The target was the copper chaperone PCu(A)C.

Target sequence: MDIQIATLCDFAADYGNGKLVINGTFDALRAAQLPVVHPHCSLAMRICVLPEDSGEHKMTINIIDEDGKSVDPAKMPIRADMPIKVPDEVPFLTRNLVLNFQGLKFPDEGIYHVDVTIDGELVIRLPLRVVKVENPVPPGQSAEG

Starting binder sequence: GKPYKTTAFDEEAGYTIQSYIYLPDGYDDIEVFKEIRLSVEIKNDKGPDRLKTRYSYDDDDEEYEEEEYEEEE

Co-folded model of the target and the binder:
């Protein structure tokens, strides 16, 4: 299987028209305090599946710190069974995936990774930097209020 | 023509996975078996105690799956 799109974002959806809507891709989170809870984000993926990729597939998704520890060891790695059969006459299938996370907790500043495995092989590693903001944005600079 | 949609949800974990599968143009008549299931047996050594995959097959329920079964013709 070939991963053609993989990204963290604020929001993703597929509305059934083959287009993957991806809004607000990011690789950094800024927090005034740690630990921080991030209310919502998504992992969006597009996978090209060939007839030779037919079978019983197992995907895992994990978010790990610099020590390789999960940010949510009670609930991660997330495991998904993805059985698929692609007839030989079909040149490929497209699978669009949207994985939604609620309330991810990051205890410390540093570099985290979103790791996706398929059948035990790491296929995606997305870095995520968590940064503490030491100087609050002054009211005039924020303009956002 | 419609996409095959599969949704898996783990309410206690707060995770959802949505999967949309598309055949290329000209292959709309071909049925494929596909799904996605969240499994929790690995996270819990006491057996499954979590809300499992809510399997959703949004494709037309009146599709002739037996026709796929005989596609070998």
């Amino acid at each position: 299987m070939d991963i053609q799109i993989a990204t963290l974002c604020d929001f993703a959806a597929d509305y059934g028209n083959g287009k993957l809507v991806i809004n607000g891709t990011f690789d950094a989170l800024r927090a005034a305090q740690l630990p921080v809870v991030h209310p919502h984000c998504s992992l969006a993926m597009r996978i090209c599946v060939l007839p030779e990729d037919s079978g019983e597939h197992k995907m895992t998704i994990n978010i790990i710190d610099e020590d390789g520890k999960s940010v949510d060891p009670a609930k991660m790695p997330i495991r998904a069974d993805m059985p698929i059969k692609v007839p030989d006459e079909v040149p490929f299938l497209t699978r669009n995936l949207v994985l939604n996370f609620q309330g991810l907790k990051f205890p410390d500043e540093g570099i985290y990774h979103v790791d996706v495995t398929i059948d035990g092989e790491l296929v995606i590693r997305l870095p995520l930097r968590v940064v503490k903001v030491e100087n609050p944005v002054p009211p005039g600079q924020s303009a956002e209020g | 023509g419609k996409p095959y949609k599969t949704t898996a949800f783990d309410e206690e974990a707060g995770y959802t996975i949505q999967s949309y599968i598309y055949l290329p143009d000209g292959y709309d008549d071909i049925e494929v078996f596909k799904e996605i299931r969240l499994s929790v047996e690995i996270k819990n050594d006491k057996g499954p105690d979590r809300l499992k995959t809510r399997y959703s097959y949004d494709d037309d329920d009146e599709e002739y799956e037996e026709e796929e079964y005989e596609e070998e013709e």

All structures and binding outcomes described here came from computation rather than measurement.

## Trial 1: Position 43

K to L at position 43 was assessed at a binder strand site that only grazed target A74 through P77. The variant was predicted to perform like the starting design, which remained the current lead. L43 made no stable target contact, so the edit probably had little to add or remove.

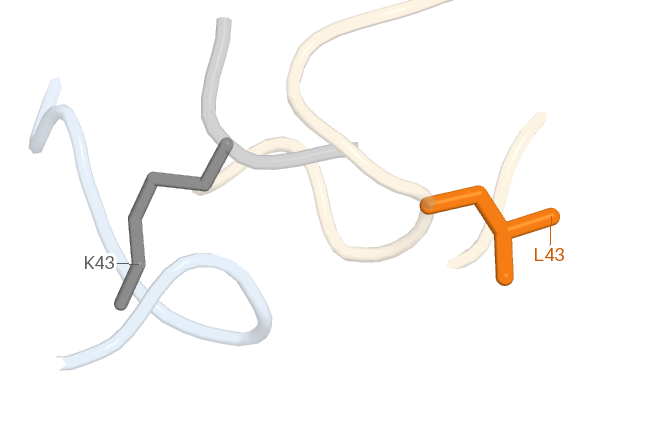
K to L at position 43, with the old side chain gray and the new one orange; target residues, blue in close-ups, are too distant to appear. Only one of the repeated predictions is pictured each time, with dashes for its possible hydrogen bonds; the discussion ignores those that don't recur across predictions.

## Trial 2: Positions 19, 20 and 30

This trial combined S to L at position 19, Y to K at position 20 and I to N at position 30. Binder S19 had hydrogen-bonded to target R95, Y20 had contacted target D14, G16 and N96, and I30 had brushed a target loop. The variant showed reduced predicted binding. No reliable pose emerged, and the edits' effects could not be separated.

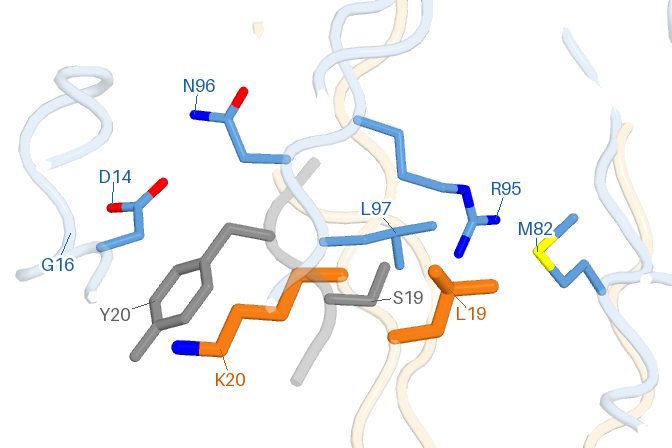
Y to K at position 20 and S to L at position 19, overlaid on the earlier pose near target D14, G16 and R95.

## Trial 3: Positions 22, 32 and 42

The edits were Y to S at position 22, V to W at position 32 and I to W at position 42. Binder Y22 had hydrogen-bonded to target D14, N17, G18 and T94, V32 had rested against target P87, and I42 had lacked a stable contact. With these changes, predicted affinity fell. The binder's placement was uncertain, leaving the cause unresolved.

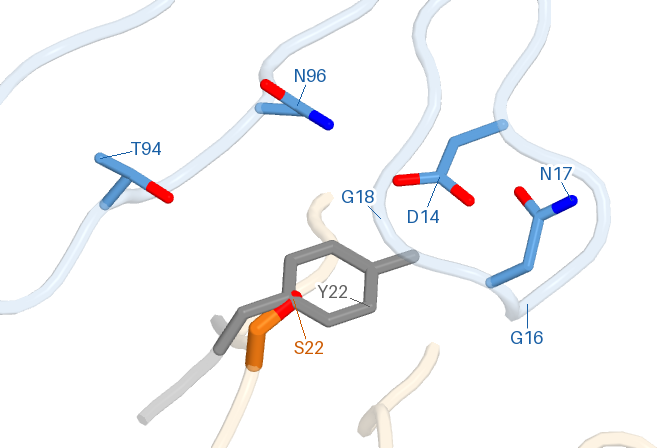
Y to S at position 22, with target D14, N17, G18 and T94.

## Trial 4: Position 15

Y to L at position 15 was assessed in the binder's second strand, where tyrosine had hydrogen-bonded to target D72 and touched K75, M76, I78 and F101. The variant was predicted to outperform the current lead and replaced it. L15 kept only the contacts with target I78 and F101, suggesting that a compact aliphatic side chain suited this hydrophobic patch and that the hydrogen bond was dispensable.

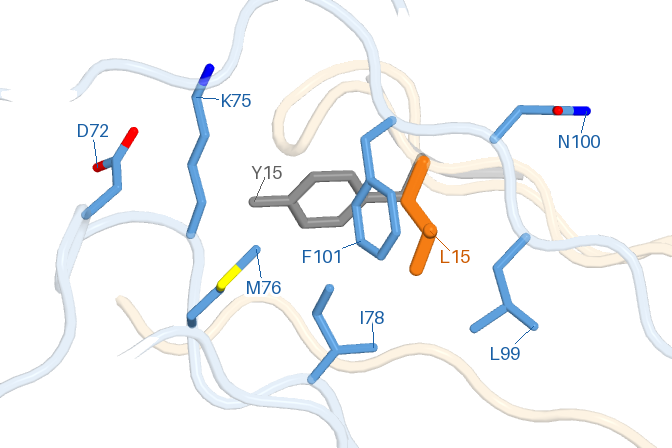
Y to L at position 15, with target D72, I78 and F101.

## Trial 5: Positions 40, 43 and 46

This trial combined V to I at position 40, K to L at position 43 and K to N at position 46. In the binder's third strand, V40 had lightly touched target A80 and K43 target R79; loop residue K46 had no lasting contact. The variant showed improved predicted binding and became the current lead.

I40 packed against target I78, while L43 lay against target P77 and R79 and formed a backbone hydrogen bond with P77. N46 remained unengaged, and binder I17 gained contact with target L97. Closer nonpolar packing and strand pairing may have helped, but no single edit could be credited; L43 alone had made little difference in the starting design.

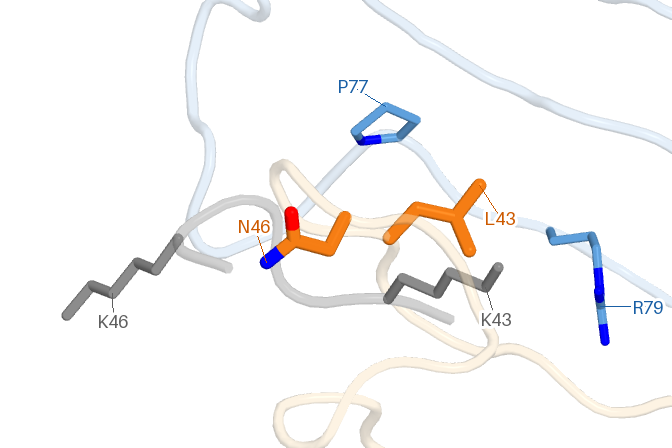
K to L at position 43 and K to N at position 46, with target P77 and R79.

## Trial 6: Position 40

The binder was modified through I to K at position 40, replacing a side chain that touched target I78. Predicted affinity fell sharply. K40 found no stable partner, and the strand pairing slipped: target D81 and R79 now bonded to the backbones of binder R37 and S39 instead of S39 and E41. A charge was probably poorly accommodated at this nonpolar site.

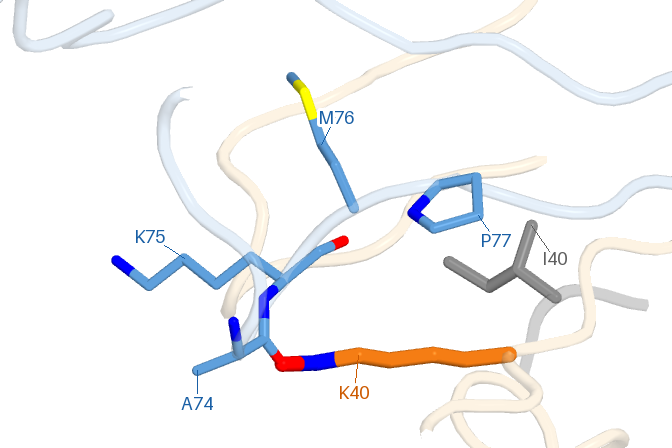
I to K at position 40, with target A74, K75, M76 and P77.

## Trial 7: Positions 13, 17 and 20

A to M at position 13, I to N at position 17 and Y to K at position 20 were assessed together. Binder A13 had bonded through its backbone to target K75, I17 had touched target L97 and L99, and Y20 had lain against target D14 and G16. The variant was predicted to underperform the current lead by a wide margin. It could not be placed reliably. Loss of nonpolar and aromatic packing was a plausible cause, though no edit was isolated.

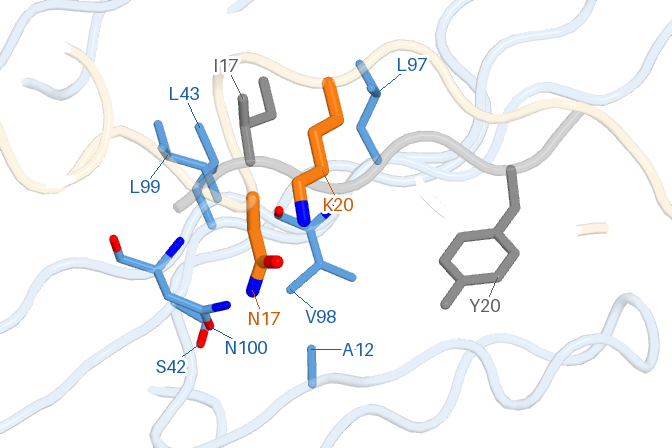
Y to K at position 20 and I to N at position 17, overlaid on the earlier pose near target L97, V98 and L99.

## Trial 8: Position 40

I to Q at position 40 put a neutral polar side chain in place of the isoleucine touching target I78. The variant showed reduced predicted binding. Q40 held no lasting contact, and binder I17 and E41 lost their packing against target L97 and R79, respectively. Together with the lysine result, this suggested a need for a hydrophobic side chain.

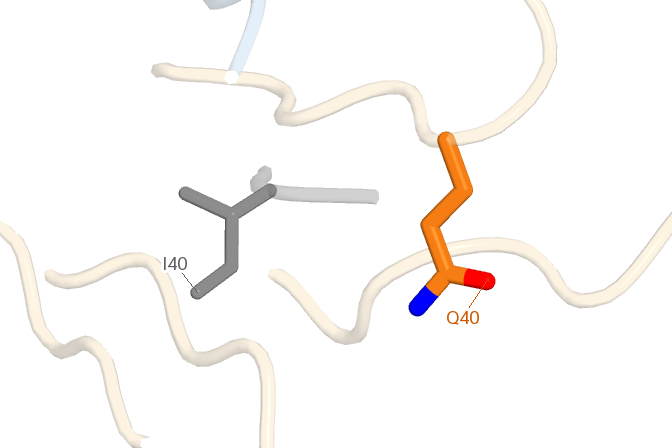
I to Q at position 40, with no target residue near enough to draw.

## Trial 9: Position 17

I to T at position 17 altered a binder strand residue that lay against target L97 and L99. With this edit, predicted affinity dropped steeply. T17 retained only the L99 contact. The smaller, more polar side chain probably covered the hydrophobic surface less well, and new hydrogen bonds from neighbouring binder residues apparently did not compensate.

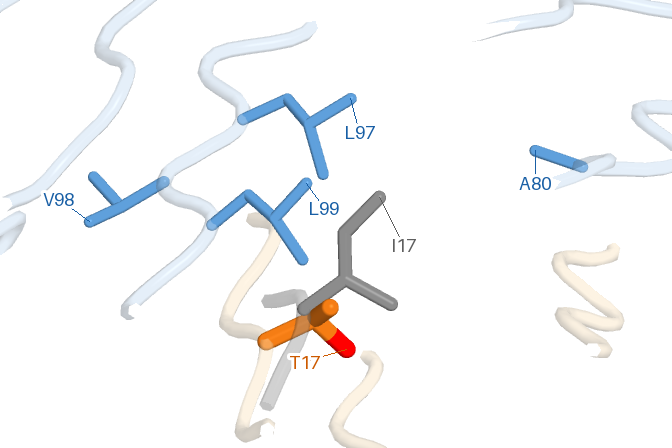
I to T at position 17, with target A80, L97 and L99.

## Trial 10: Position 22

Y to L at position 22 was assessed, removing the ring that contacted target D14, G16, N17 and G18. The variant was predicted to perform like the current lead and was not carried forward. L22 lost the tyrosine's hydrogen bonds but still packed against target N17 and G18, and binder P24 gained contact with target L93. Packing may therefore have been sufficient here.

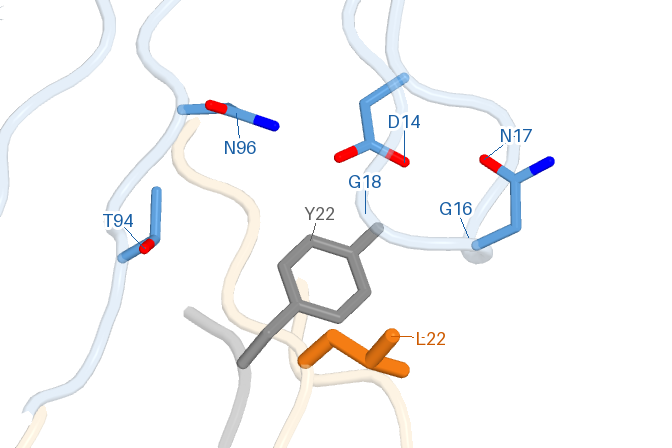
Y to L at position 22, with target D14, N17 and G18.

## Trial 11: Position 21

I to D at position 21 introduced a charge where the binder's second strand met target L93 and R95. The variant showed essentially unchanged predicted binding, and the current lead stood. D21 kept both contacts and added a salt bridge to R95, which may have offset the loss of hydrophobic surface.

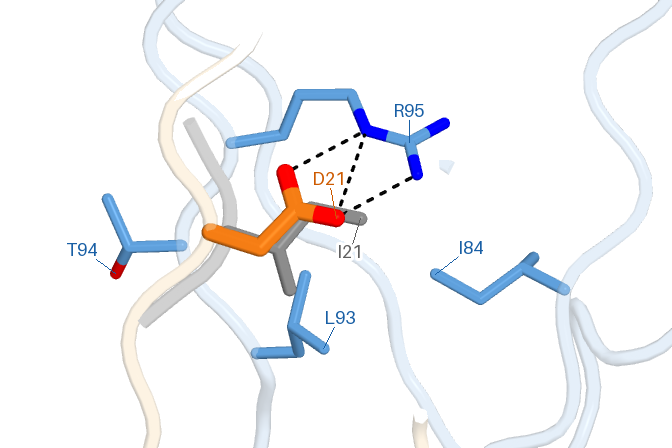
I to D at position 21, with target L93 and R95.

## Trial 12: Positions 18, 19 and 38

The binder was modified through Q to E at position 18, S to E at position 19 and L to F at position 38. Q18 had paired with the backbone of target V98, S19 had hydrogen-bonded to target R95, and L38 had touched target M82. Predicted affinity fell substantially.

E18 preserved the pairing, E19 formed a salt bridge with target R95 and touched L97, and F38 met target A80 and L97 instead of M82. Added charge or bulk beside L97 may have been unfavorable, but the contacts did not single out a cause.

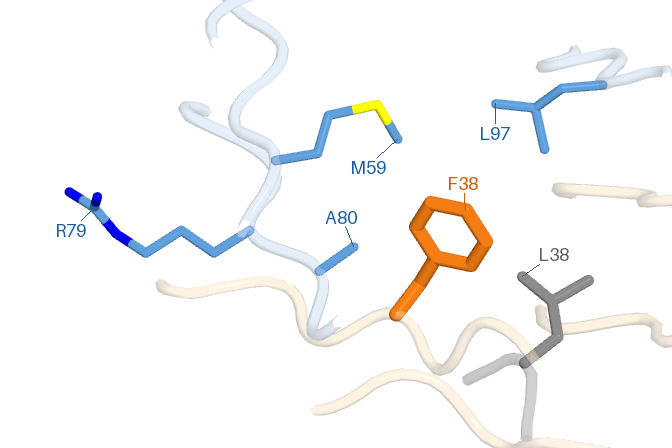
L to F at position 38, with target M59, A80 and L97.

## Trial 13: Position 33

F to Y at position 33 was assessed at a binder helix site without persistent target contact. The variant was predicted to perform much like the current lead and was not retained. Y33 also stayed unengaged, which probably explained why its hydroxyl mattered little.

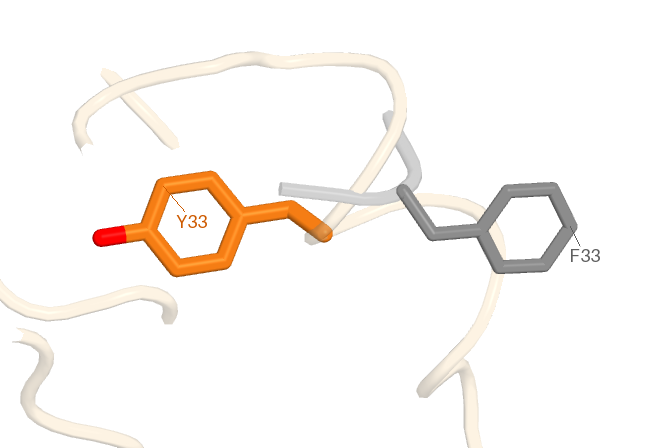
F to Y at position 33, with no target residue near enough to draw.

## Trial 14: Positions 21, 32 and 40

This trial combined I to S at position 21, V to Y at position 32 and I to Q at position 40. Binder I21 had contacted target L93 and R95, V32 had grazed target K85, and I40 had touched target I78. The variant showed greatly reduced predicted binding and yielded no dependable pose. Q40, unfavorable alone, probably contributed; the other edits' roles were unresolved.

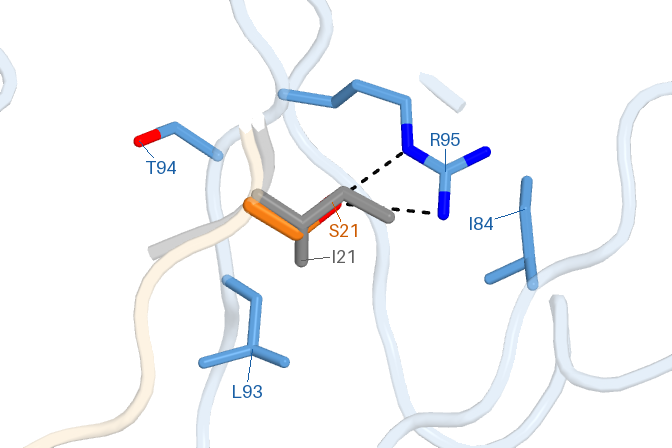
I to S at position 21, with target I84, L93 and R95.

## Trial 15: Position 36

I to N at position 36 changed a binder helix residue that only skimmed target P83 and R95. With this edit, predicted affinity rose sharply, and the variant became the current lead. N36 packed against target I84 and L93, hydrogen-bonded to the backbone of target K85, and bonded through its own backbone to target R95. The amide probably satisfied a backbone group that isoleucine could not. Elsewhere, binder L38 gained contact with target R95, and I17 exchanged target L97 for I78.

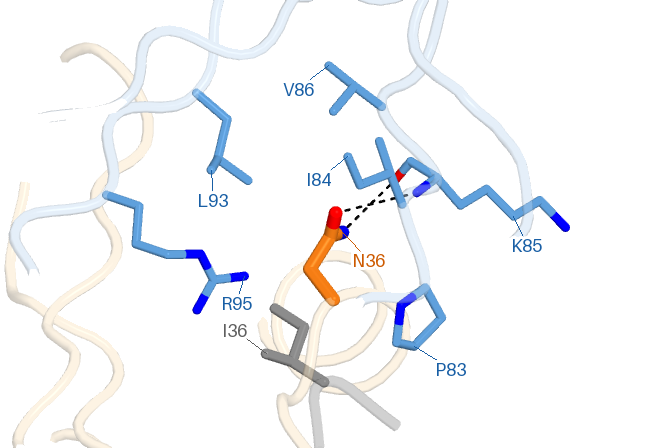
I to N at position 36, with target I84, K85, L93 and R95.

## Trial 16: Position 35

E to V at position 35 was assessed where the binder's helix rested against target K85. The variant was predicted to fall far short of the current lead. V35 still touched K85, although binder E41 lost its packing against target R79. The contacts did not readily explain so large an effect; lost charge attraction to K85 or valine's low helix propensity may have contributed.

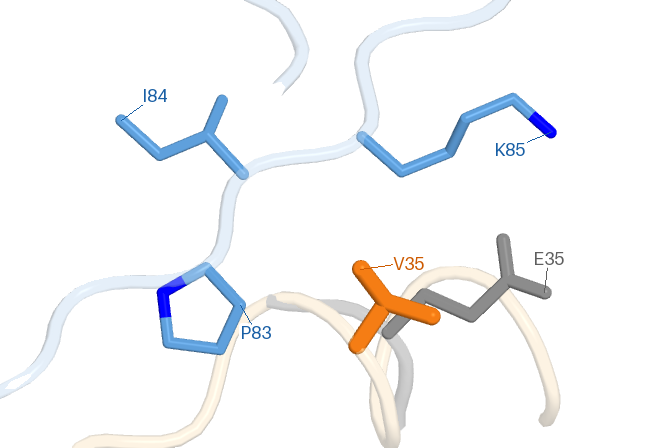
E to V at position 35, with target P83, I84 and K85.

## Overall ranking and interface preferences

The trial 15 variant ranked highest, with predicted binding far better than that of the starting design. It carried Y to L at position 15, I to N at position 36, V to I at position 40, K to L at position 43 and K to N at position 46.

Final binder sequence: GKPYKTTAFDEEAGLTIQSYIYLPDGYDDIEVFKENRLSIEILNDNGPDRLKTRYSYDDDDEEYEEEEYEEEE

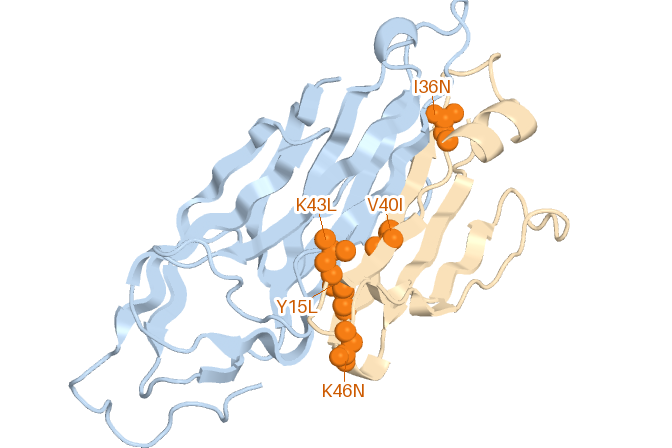
The final complex, with the target pale blue, the binder pale orange and side chains that differ from the start as orange spheres.

In the confidently modelled final interface, the binder's second strand paired with the target backbone from T94 to Q102, and its third strand with target P77 to D81. Along these strands, the predictions favored aliphatic side chains: leucine at binder position 15 against target I78 and F101, isoleucine at 17 against target I78 and L99, and isoleucine at 40, finally against target A80. In the helix, they favored asparagine at 36 to bond to the backbone of target K85, and glutamate at 35 beside that lysine.

Binder S19, Y20, L38 and L43 also lined the interface, but support for them came only from combined edits. Position 21 tolerated aspartate, 22 leucine and 33 tyrosine. The predictions argued most clearly against polar or charged side chains at 40, a smaller polar one at 17 and valine at 35.